How does a nanobody grip a surface that is mostly charge? This site on glucose-1-phosphate thymidylyltransferase, from the Nitrospinae/Tectomicrobia group, sets an acid-rich helical face with a small nonpolar patch beside a stretch of lysines and arginines. Burying those charges means replacing the water around them with suitable partners.

Target sequence: MSVTAATAYFLRLAEFPHRELFDGLAHVWEAVRDLEAFTQCLVEEPGLPEGTESDLRGLRVEDGLIASEGLFLAKRRFRVARAGVRIEVGVRIEPGVVVKGPSVLCAGAELRHGAYLRGSCLIGPDAIVGHATEVKNSLFLNHADAGHFAYVGDSLLGAGANLGAGAKLANLQLRTEEEKRGKGKPRSIRIRVEGQSLDTGLRKFGAVVGDDAEVGCNAVTSPGTLLGPGCWVTPNANVPKGIYPPAHLIRSEASRVEVTPRPR

Starting nanobody: QVQLQESGGGLVQAGGSLRLSCAVSGIIVSEETMYWYRQAPGKQRELVAIILVGGKTLYADSAKGRFTISRDNTKNTVYLQMDNLKPEDTAVYYCNARLQEDKYWGQGTQVTVSS

Predicted complex (target, then binder):
């Protein structure tokens, strides 16, 4: 089993109803590349009914988004074509939530007060996007939970994975002068695998958080971090880019500072 | 520089067929997700078809069963084969490439389906 295969991180992938996202992928991060297109096609799936006035009670619909104005519970599955949003049975949305399309909220998913979904969000069955958590171009597998003011951008959260309060999955490398001035192409994120540097082809890539991994409060992962299933990341840890094996404790020491010239 | 040039549009009777082409330079079509969109007068631009990097194809409901997206990697060209055309397919058709958050569009090609 390759350490970059989806099955190295997502042990319960067979339980995810849209697992075909991963069909034929060589590297797990390729799902991040494909997620927008895949999510858009799920919203436009043949046979998915348009939401009625009754279905949309508690939601304000605008071009490209829905916004919750009260408690919402989905009693059946439907799409909101104007918003680009698909909602399955049992989805719960508290007031103060904004969901931009394309987005799919799978059965029983829960969006708590102040959650902000910025599009290309595929939220798996019974997963939780909690208070003031921001999500962009990311997948939550079954029961994945980002309960409090987390940032989840260009990332994949495994089944039962948990982000502690304030955890941030950083998705953008520090920019060079050329990148800041708009000259040259932004660098893609590269990941070292078994002595080789692999180009992900992604200019933004957060983390792959394997099934049942626990990411502590205020931990920060660097762009291109892959956490094996069952990893524990201690609170306030700084997790460098790279691949971390399953069932390991990950902590960082906080007291050393290095000062070197930055790459130009 | 990325350039996309659509061609193959025209006037066709209902029930007819057309093949649209999108010649691409500046990127490699097999390495990017490629899209076809269309826009009828007074309406929003809407998705028609997608071909993913791995070759998987995805279709909007209005296109499924009638339209086929494909690519020719040696010519760096994306195609949309449109069969059993209906008057409601009348629109300007656009090719689109996405390099993550950067979007590149062609100028479009007009398809007109007469009843």
């Amino acid at each position: 089993m390759s350490v970059t295969a989806a099955t190295a991180y997502f042990l319960r992938l067979a339980e995810f109803p849209h697992r075909e996202l991963f069909d034929g992928l060589a590297h797990v991060w390729e799902a991040v590349r494909d997620l927008e297109a895949f999510t858009q096609c799920l919203v436009e799936e043949p046979g998915l009914p348009e939401g009625t006035e009754s279905d949309l009670r508690g939601l304000r619909v605008e071009d490209g988004l829905i916004a919750s104005e009260g408690l919402f519970l989905a009693k059946r599955r439907f799409r909101v074509a104007r918003a680009g949003v698909r909602i399955e049975v049992g989805v719960r949305i508290e007031p103060g939530v904004v969901v931009k399309g394309p987005s799919v909220l799978c059965a029983g998913a829960e969006l708590r007060h102040g959650a902000y979904l910025r599009g290309s969000c595929l939220i798996g069955p019974d997963a939780i996007v909690g208070h003031a958590t921001e999500v962009k171009n990311s997948l939550f597998l079954n029961h994945a939970d980002a309960g409090h003011f987390a940032y989840v951008g260009d990332s994949l959260l495994g089944a039962g994975a948990n982000l502690g309060a304030g955890a941030k999955l950083a998705n953008l490398q520090l920019r060079t002068e050329e990148e800041k001035r708009g000259k040259g192409k932004p660098r893609s994120i590269r990941i070292r695998v078994e002595g080789q540097s692999l180009d992900t082809g992604l200019r933004k890539f957060g983390a792959v958080v394997g099934d049942d991994a626990e990411v502590g409060c205020n931990a920060v992962t660097s762009p291109g971090t892959l956490l094996g299933p069952g990893c524990w990341v201690t609170p306030n840890a700084n997790v460098p880019k790279g691949i971390y094996p399953p069932a390991h404790l990950i902590r960082s020491e906080a007291s050393r500072v290095e000062v070197t010239p930055r790459p130009r | 520089q990325v350039q996309l040039q659509e061609s193959g549009g025209g006037l066709v009777q209902a029930g007819g067929s057309l093949r649209l082409s999108c010649a691409v330079s500046g990127i490699i079509v097999s390495e990017e997700t490629m899209y076809w969109y269309r826009q009828a007068p007074g309406k929003q631009r809407e998705l028609v078809a997608i071909i993913l990097v791995g070759g998987k194809t995805l279709y909007a409901d209005s296109a499924k069963g009638r339209f086929t997206i494909s690519r020719d990697n040696t010519k760096n060209t994306v195609y949309l084969q449109m069969d059993n055309l209906k008057p409601e397919d009348t629109a300007v058709y656009y090719c689109n490439a996405r390099l993550q958050e950067d979007k590149y569009w062609g100028q479009g090609t007009q398809v007109t389906v007469s009843s």

Numbering runs sequentially along each chain, without an antibody scheme. All structures and binding outcomes here are computational estimates, and none has been measured.

## Round 1: Position 53

Problem: The binder's V53, in CDR2, rests against target R33. What does V to I at position 53 do?

Solution: It comes out behind the starting design in the prediction. Isoleucine meets the same arginine, so the contacts don't explain the loss. Valine stays.

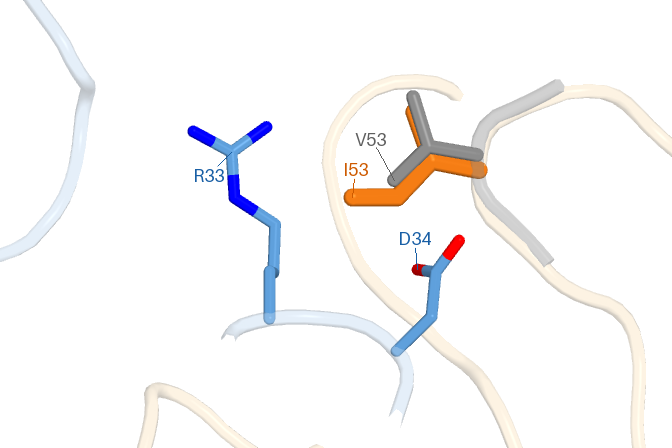
V to I at position 53 near target R33 and D34, with the old side chain gray, the new one orange and target residues blue. These views use one predicted model apiece and draw its polar contacts as dashes; some don't hold up in repeat predictions, and the text doesn't count them.

## Round 2: Positions 26, 52 and 58

Problem: Binder G26 has no lasting contact, L52 grazes target D34 and A37, and L58 leans on target C41. What follows from G to K at position 26, L to W at position 52 and L to I at position 58?

Solution: The trio is predicted to bind far more weakly and is dropped. No reliable pose emerges. Tryptophan might crowd the helix, but the mutations cannot be judged separately.

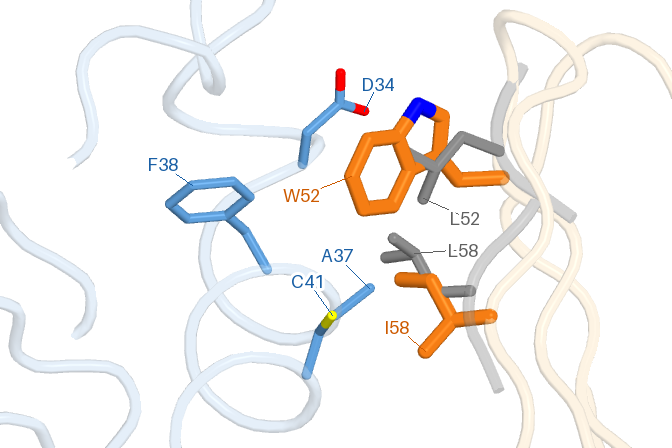
L to W at position 52 and L to I at position 58, near target D34, A37, F38 and C41.

## Round 3: Positions 28 and 58

Problem: Binder I28 has no regular partner, while L58 meets target C41. How do I to T at position 28 and L to M at position 58 fare?

Solution: The pair comes out ahead in the prediction and becomes the current lead. T28 stays off the interface, and M58 covers both target A37 and C41. Flexible methionine plausibly suits this nonpolar patch, though either mutation could contribute.

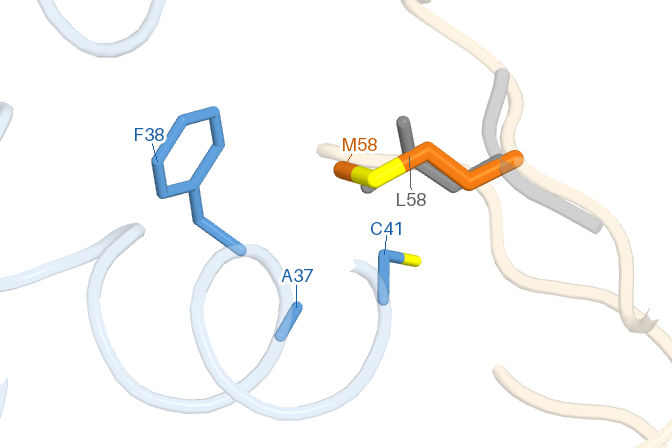
L to M at position 58, beside target A37, F38 and C41.

## Round 4: Position 31

Problem: Binder E31, in CDR1, has no steady hold on the target. What happens when its charge is reversed, with E to R at position 31?

Solution: Predicted binding tightens, and the mutation is kept. R31 hydrogen-bonds to the backbone of target D199. Binder E32 also gains a salt bridge with target R33, while binder T33 bonds to target D34 and the R33 backbone. The benefit may come from the whole loop settling differently.

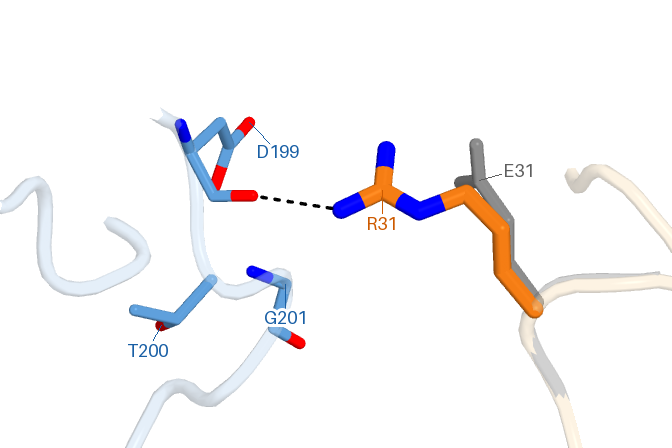
E to R at position 31 near target D199, T200 and G201, with the old binder overlaid on the new pose.

## Round 5: Position 32

Problem: Binder E32 now pairs with target R33. What is the effect of E to Y at position 32?

Solution: Tyrosine comes out ahead in the prediction and joins the current lead. It only brushes target R203, and the salt bridge disappears along with the new bonds from binder R31 and T33. However, binder Q100 now bonds to target D154, binder K103 pairs with target E36, and binder M58 settles on target A37. The gain seems indirect, perhaps through better seating of CDR3.

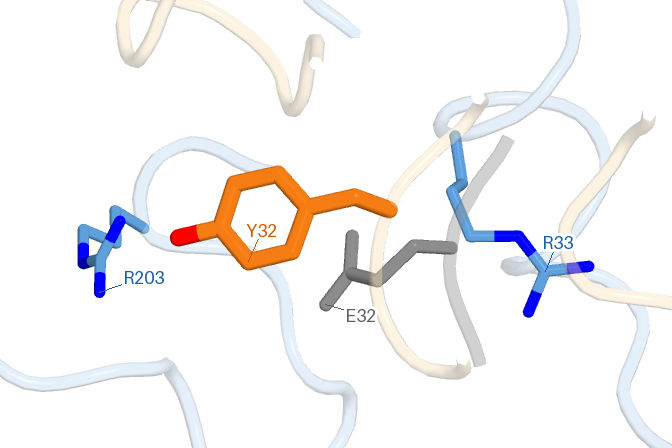
E to Y at position 32, with target R33 and R203.

## Round 6: Positions 35, 53 and 103

Problem: Binder Y35, V53 and K103 meet target A37, R33 and E36, respectively. What comes of Y to L at position 35, V to Y at position 53 and K to Y at position 103?

Solution: This design falls far behind in the prediction and is discarded. Y53 spreads across target L25, E30 and R33, but L35 scarcely reaches A37, and Y103 trades the E36 salt bridge for a hydrogen bond and packing. Binder Q100 loses target D154, and binder E101 loses target K136. The added surface apparently cannot repay those polar losses.

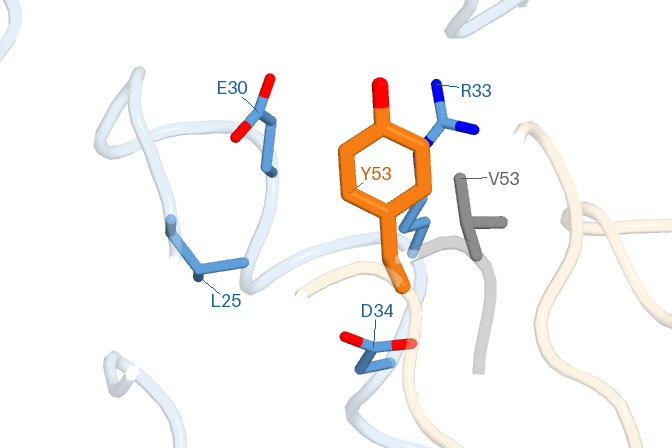
V to Y at position 53, among target L25, E30, R33 and D34.

## Round 7: Positions 32, 50 and 100

Problem: Binder Y32 skims target R203, and I50 sits on target A37. Binder Q100 bonds to target D154 and the backbone of R203 and K204. What about Y to F at position 32, I to F at position 50 and Q to D at position 100?

Solution: Modelled binding is much weaker, so the current lead stands. F50 reaches target A37 and C41, but F32 finds no partner, D100 loses glutamine's bonds, and binder E101 parts from target K136. Aspartate is a likely contributor, being shorter, unable to donate hydrogen bonds and charged like D154.

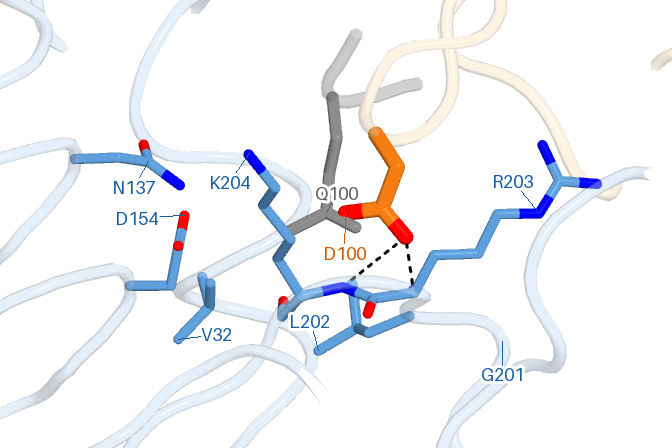
Q to D at position 100, with target D154, R203, K204 and their neighbors.

## Round 8: Positions 28, 103 and 104

Problem: Binder T28 is unengaged, K103 pairs with target E36, and Y104 hydrogen-bonds to target K185. Where do T to S at position 28, K to R at position 103 and Y to S at position 104 take the design?

Solution: It is predicted to bind more tightly, and all three carry forward. Neither serine holds the target, while R103 preserves the E36 salt bridge. Binder Y32 now hydrogen-bonds to target R203, and binder L99 lies against it. This fuller grip on R203 may explain the gain, though no single mutation can claim it.

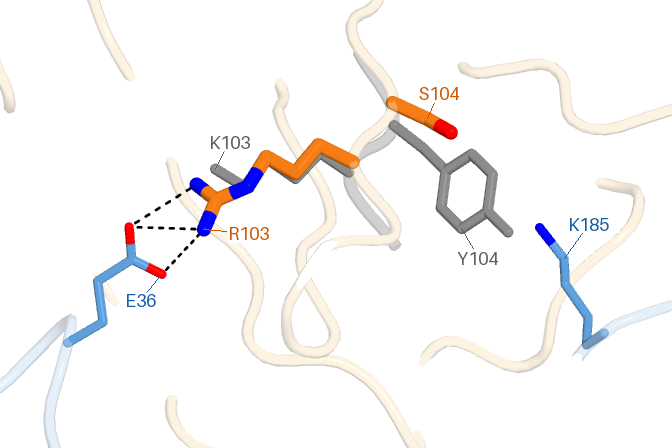
K to R at position 103 and Y to S at position 104, with target E36 and K185.

## Round 9: Positions 54, 100 and 103

Problem: Binder G54 lies at the edge of target R33, Q100 bonds to target D154 and the 203–204 backbone, and R103 pairs with target E36. How does the interface take G to A at position 54, Q to K at position 100 and R to Y at position 103?

Solution: The prediction puts it far behind, and the set is abandoned. There is no trustworthy pose to inspect, but changing two polar anchors together is a plausible cause.

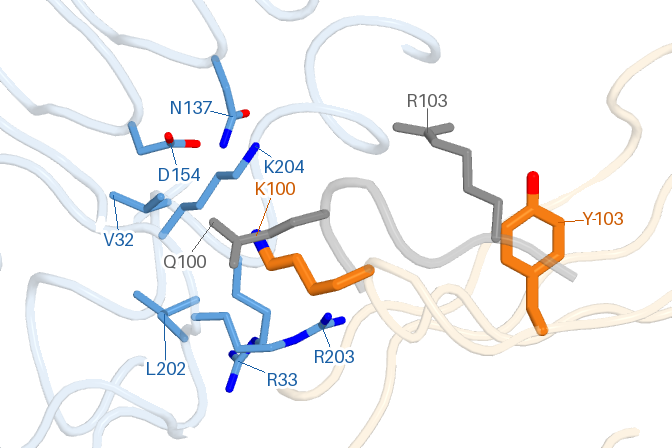
Q to K at position 100 and R to Y at position 103, near target R33, D154, R203 and K204.

## Round 10: Positions 27, 52 and 53

Problem: Binder I27 grazes target K185, while L52 and V53 rest on target D34 and R33. What results from I to T at position 27, L to F at position 52 and V to M at position 53?

Solution: Much weaker binding is predicted, and none is kept. T27 is unengaged, M53 still meets R33, and F52 extends to target A37 and F38. Binder Y32 and L99 release target R203, suggesting that extra packing on the helix disturbs contacts farther away.

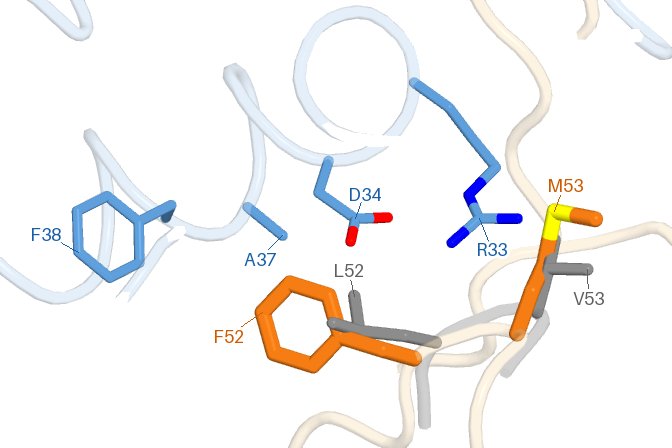
L to F at position 52 and V to M at position 53, beside target R33, D34, A37 and F38.

## Round 11: Positions 35 and 53

Problem: Binder Y35 lightly contacts target E36, A37 and Q40, and V53 lies on target R33. What do Y to F at position 35 and V to T at position 53 bring?

Solution: The pair trails the current lead by a wide margin in the prediction. F35 rests on A37, and T53 bonds to target D34. Three hydrogen bonds vanish, from binder Y32, Y37 and K56 to target R203, Q40 and the E20 backbone. Binder R31 also approaches target R33, where like charges may repel.

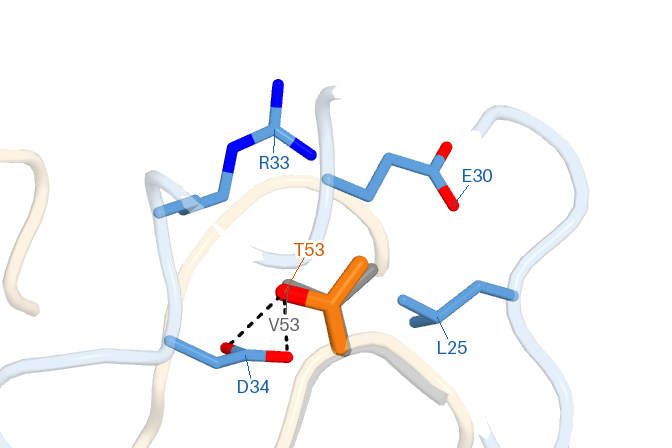
V to T at position 53 near target E30, R33 and D34, with the old binder overlaid on the new pose.

## Round 12: Positions 32, 33 and 102

Problem: Binder Y32 bonds to target R203, T33 skims target R33 and A37, and D102 bridges target K185 and R203. What happens with Y to W at position 32, T to P at position 33 and D to H at position 102?

Solution: Predicted binding weakens sharply, leaving the current lead unchanged. W32 and P33 both lie on target R33, while H102 hardly reaches R203. Histidine has no negative charge to offer, and losing both salt bridges probably contributes.

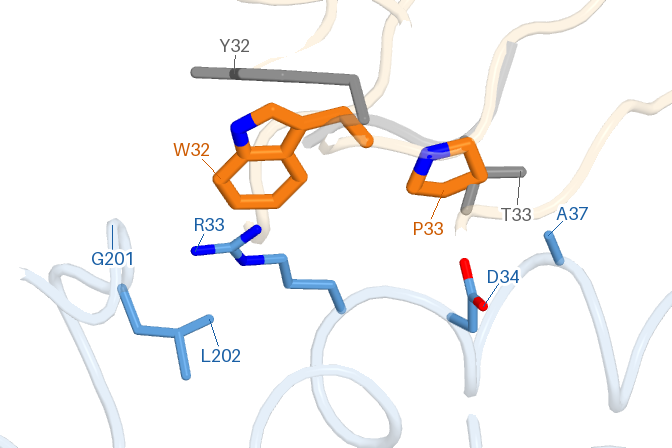
Y to W at position 32 and T to P at position 33 near target R33, D34 and A37, with the old binder overlaid on the new pose.

## Round 13: Position 53 again

Problem: Binder V53 still touches target R33, but CDR1 has changed since round 1. How does V to I at position 53 fare now?

Solution: It lands far behind in the prediction, and valine remains. I53 touches target L25, E30, R33 and D34, but the pose shifts, breaking the same three hydrogen bonds as in round 11. Threonine is about valine's size, so bulk alone seems an incomplete explanation; this position may help set the docking angle.

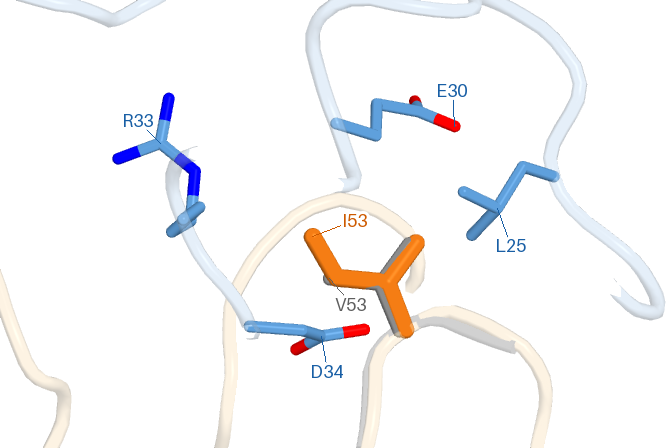
V to I at position 53 near target L25, E30, R33 and D34, with the old binder overlaid on the new pose.

## Round 14: Positions 58 and 102

Problem: Binder M58 covers target A37 and C41, and D102 pairs with target K185 and R203. What is the result of M to A at position 58 and D to E at position 102?

Solution: The design is predicted to bind far more weakly and is set aside, with no dependable pose. Alanine may leave the nonpolar patch bare, and the longer glutamate may misplace its charge, but the effects cannot be separated.

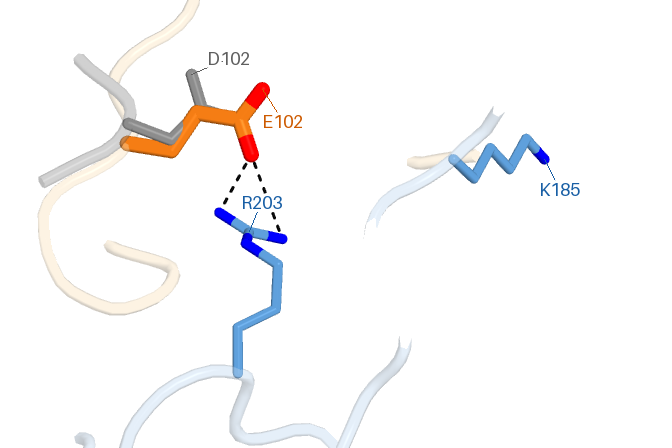
D to E at position 102, with target K185 and R203.

## What this target wants

The round 8 design is the best overall, far ahead of the start in the prediction. It carries S28, R31, Y32, M58, R103 and S104.

Final sequence: QVQLQESGGGLVQAGGSLRLSCAVSGISVSRYTMYWYRQAPGKQRELVAIILVGGKTMYADSAKGRFTISRDNTKNTVYLQMDNLKPEDTAVYYCNARLQEDRSWGQGTQVTVSS

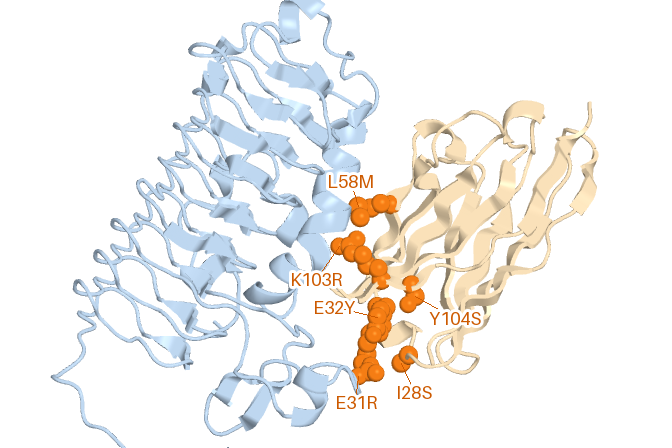
The final complex, with the target pale blue, the binder pale orange and side chains that differ from the start as orange spheres.

The predictions favor a CDR3 that matches the target's charges. Binder R98 and R103 pair with target E36, binder E101 with target K136 and K204, and binder D102 with target K185 and R203. Among them, the neutral amide of Q100 bonds to target D154 and the loop backbone. In CDR1, arginine at 31 and tyrosine at 32 are each preferred to glutamate.

Against the target's helical face, the predictions favor aliphatic side chains: binder I50 on A37, L52 on D34, V53 on R33 and M58 across A37 and C41. Hydrogen bonds from binder Y37 and K56 support them.

They disfavor replacing V53, most clearly with isoleucine. Designs with aromatics at 50 or 52, substitutions at 35, 100 or 102, or no positive charge at 103 also fall behind, although those mutations always came in groups. Extra local contact is a poor trade in these models when it costs the polar bonds elsewhere.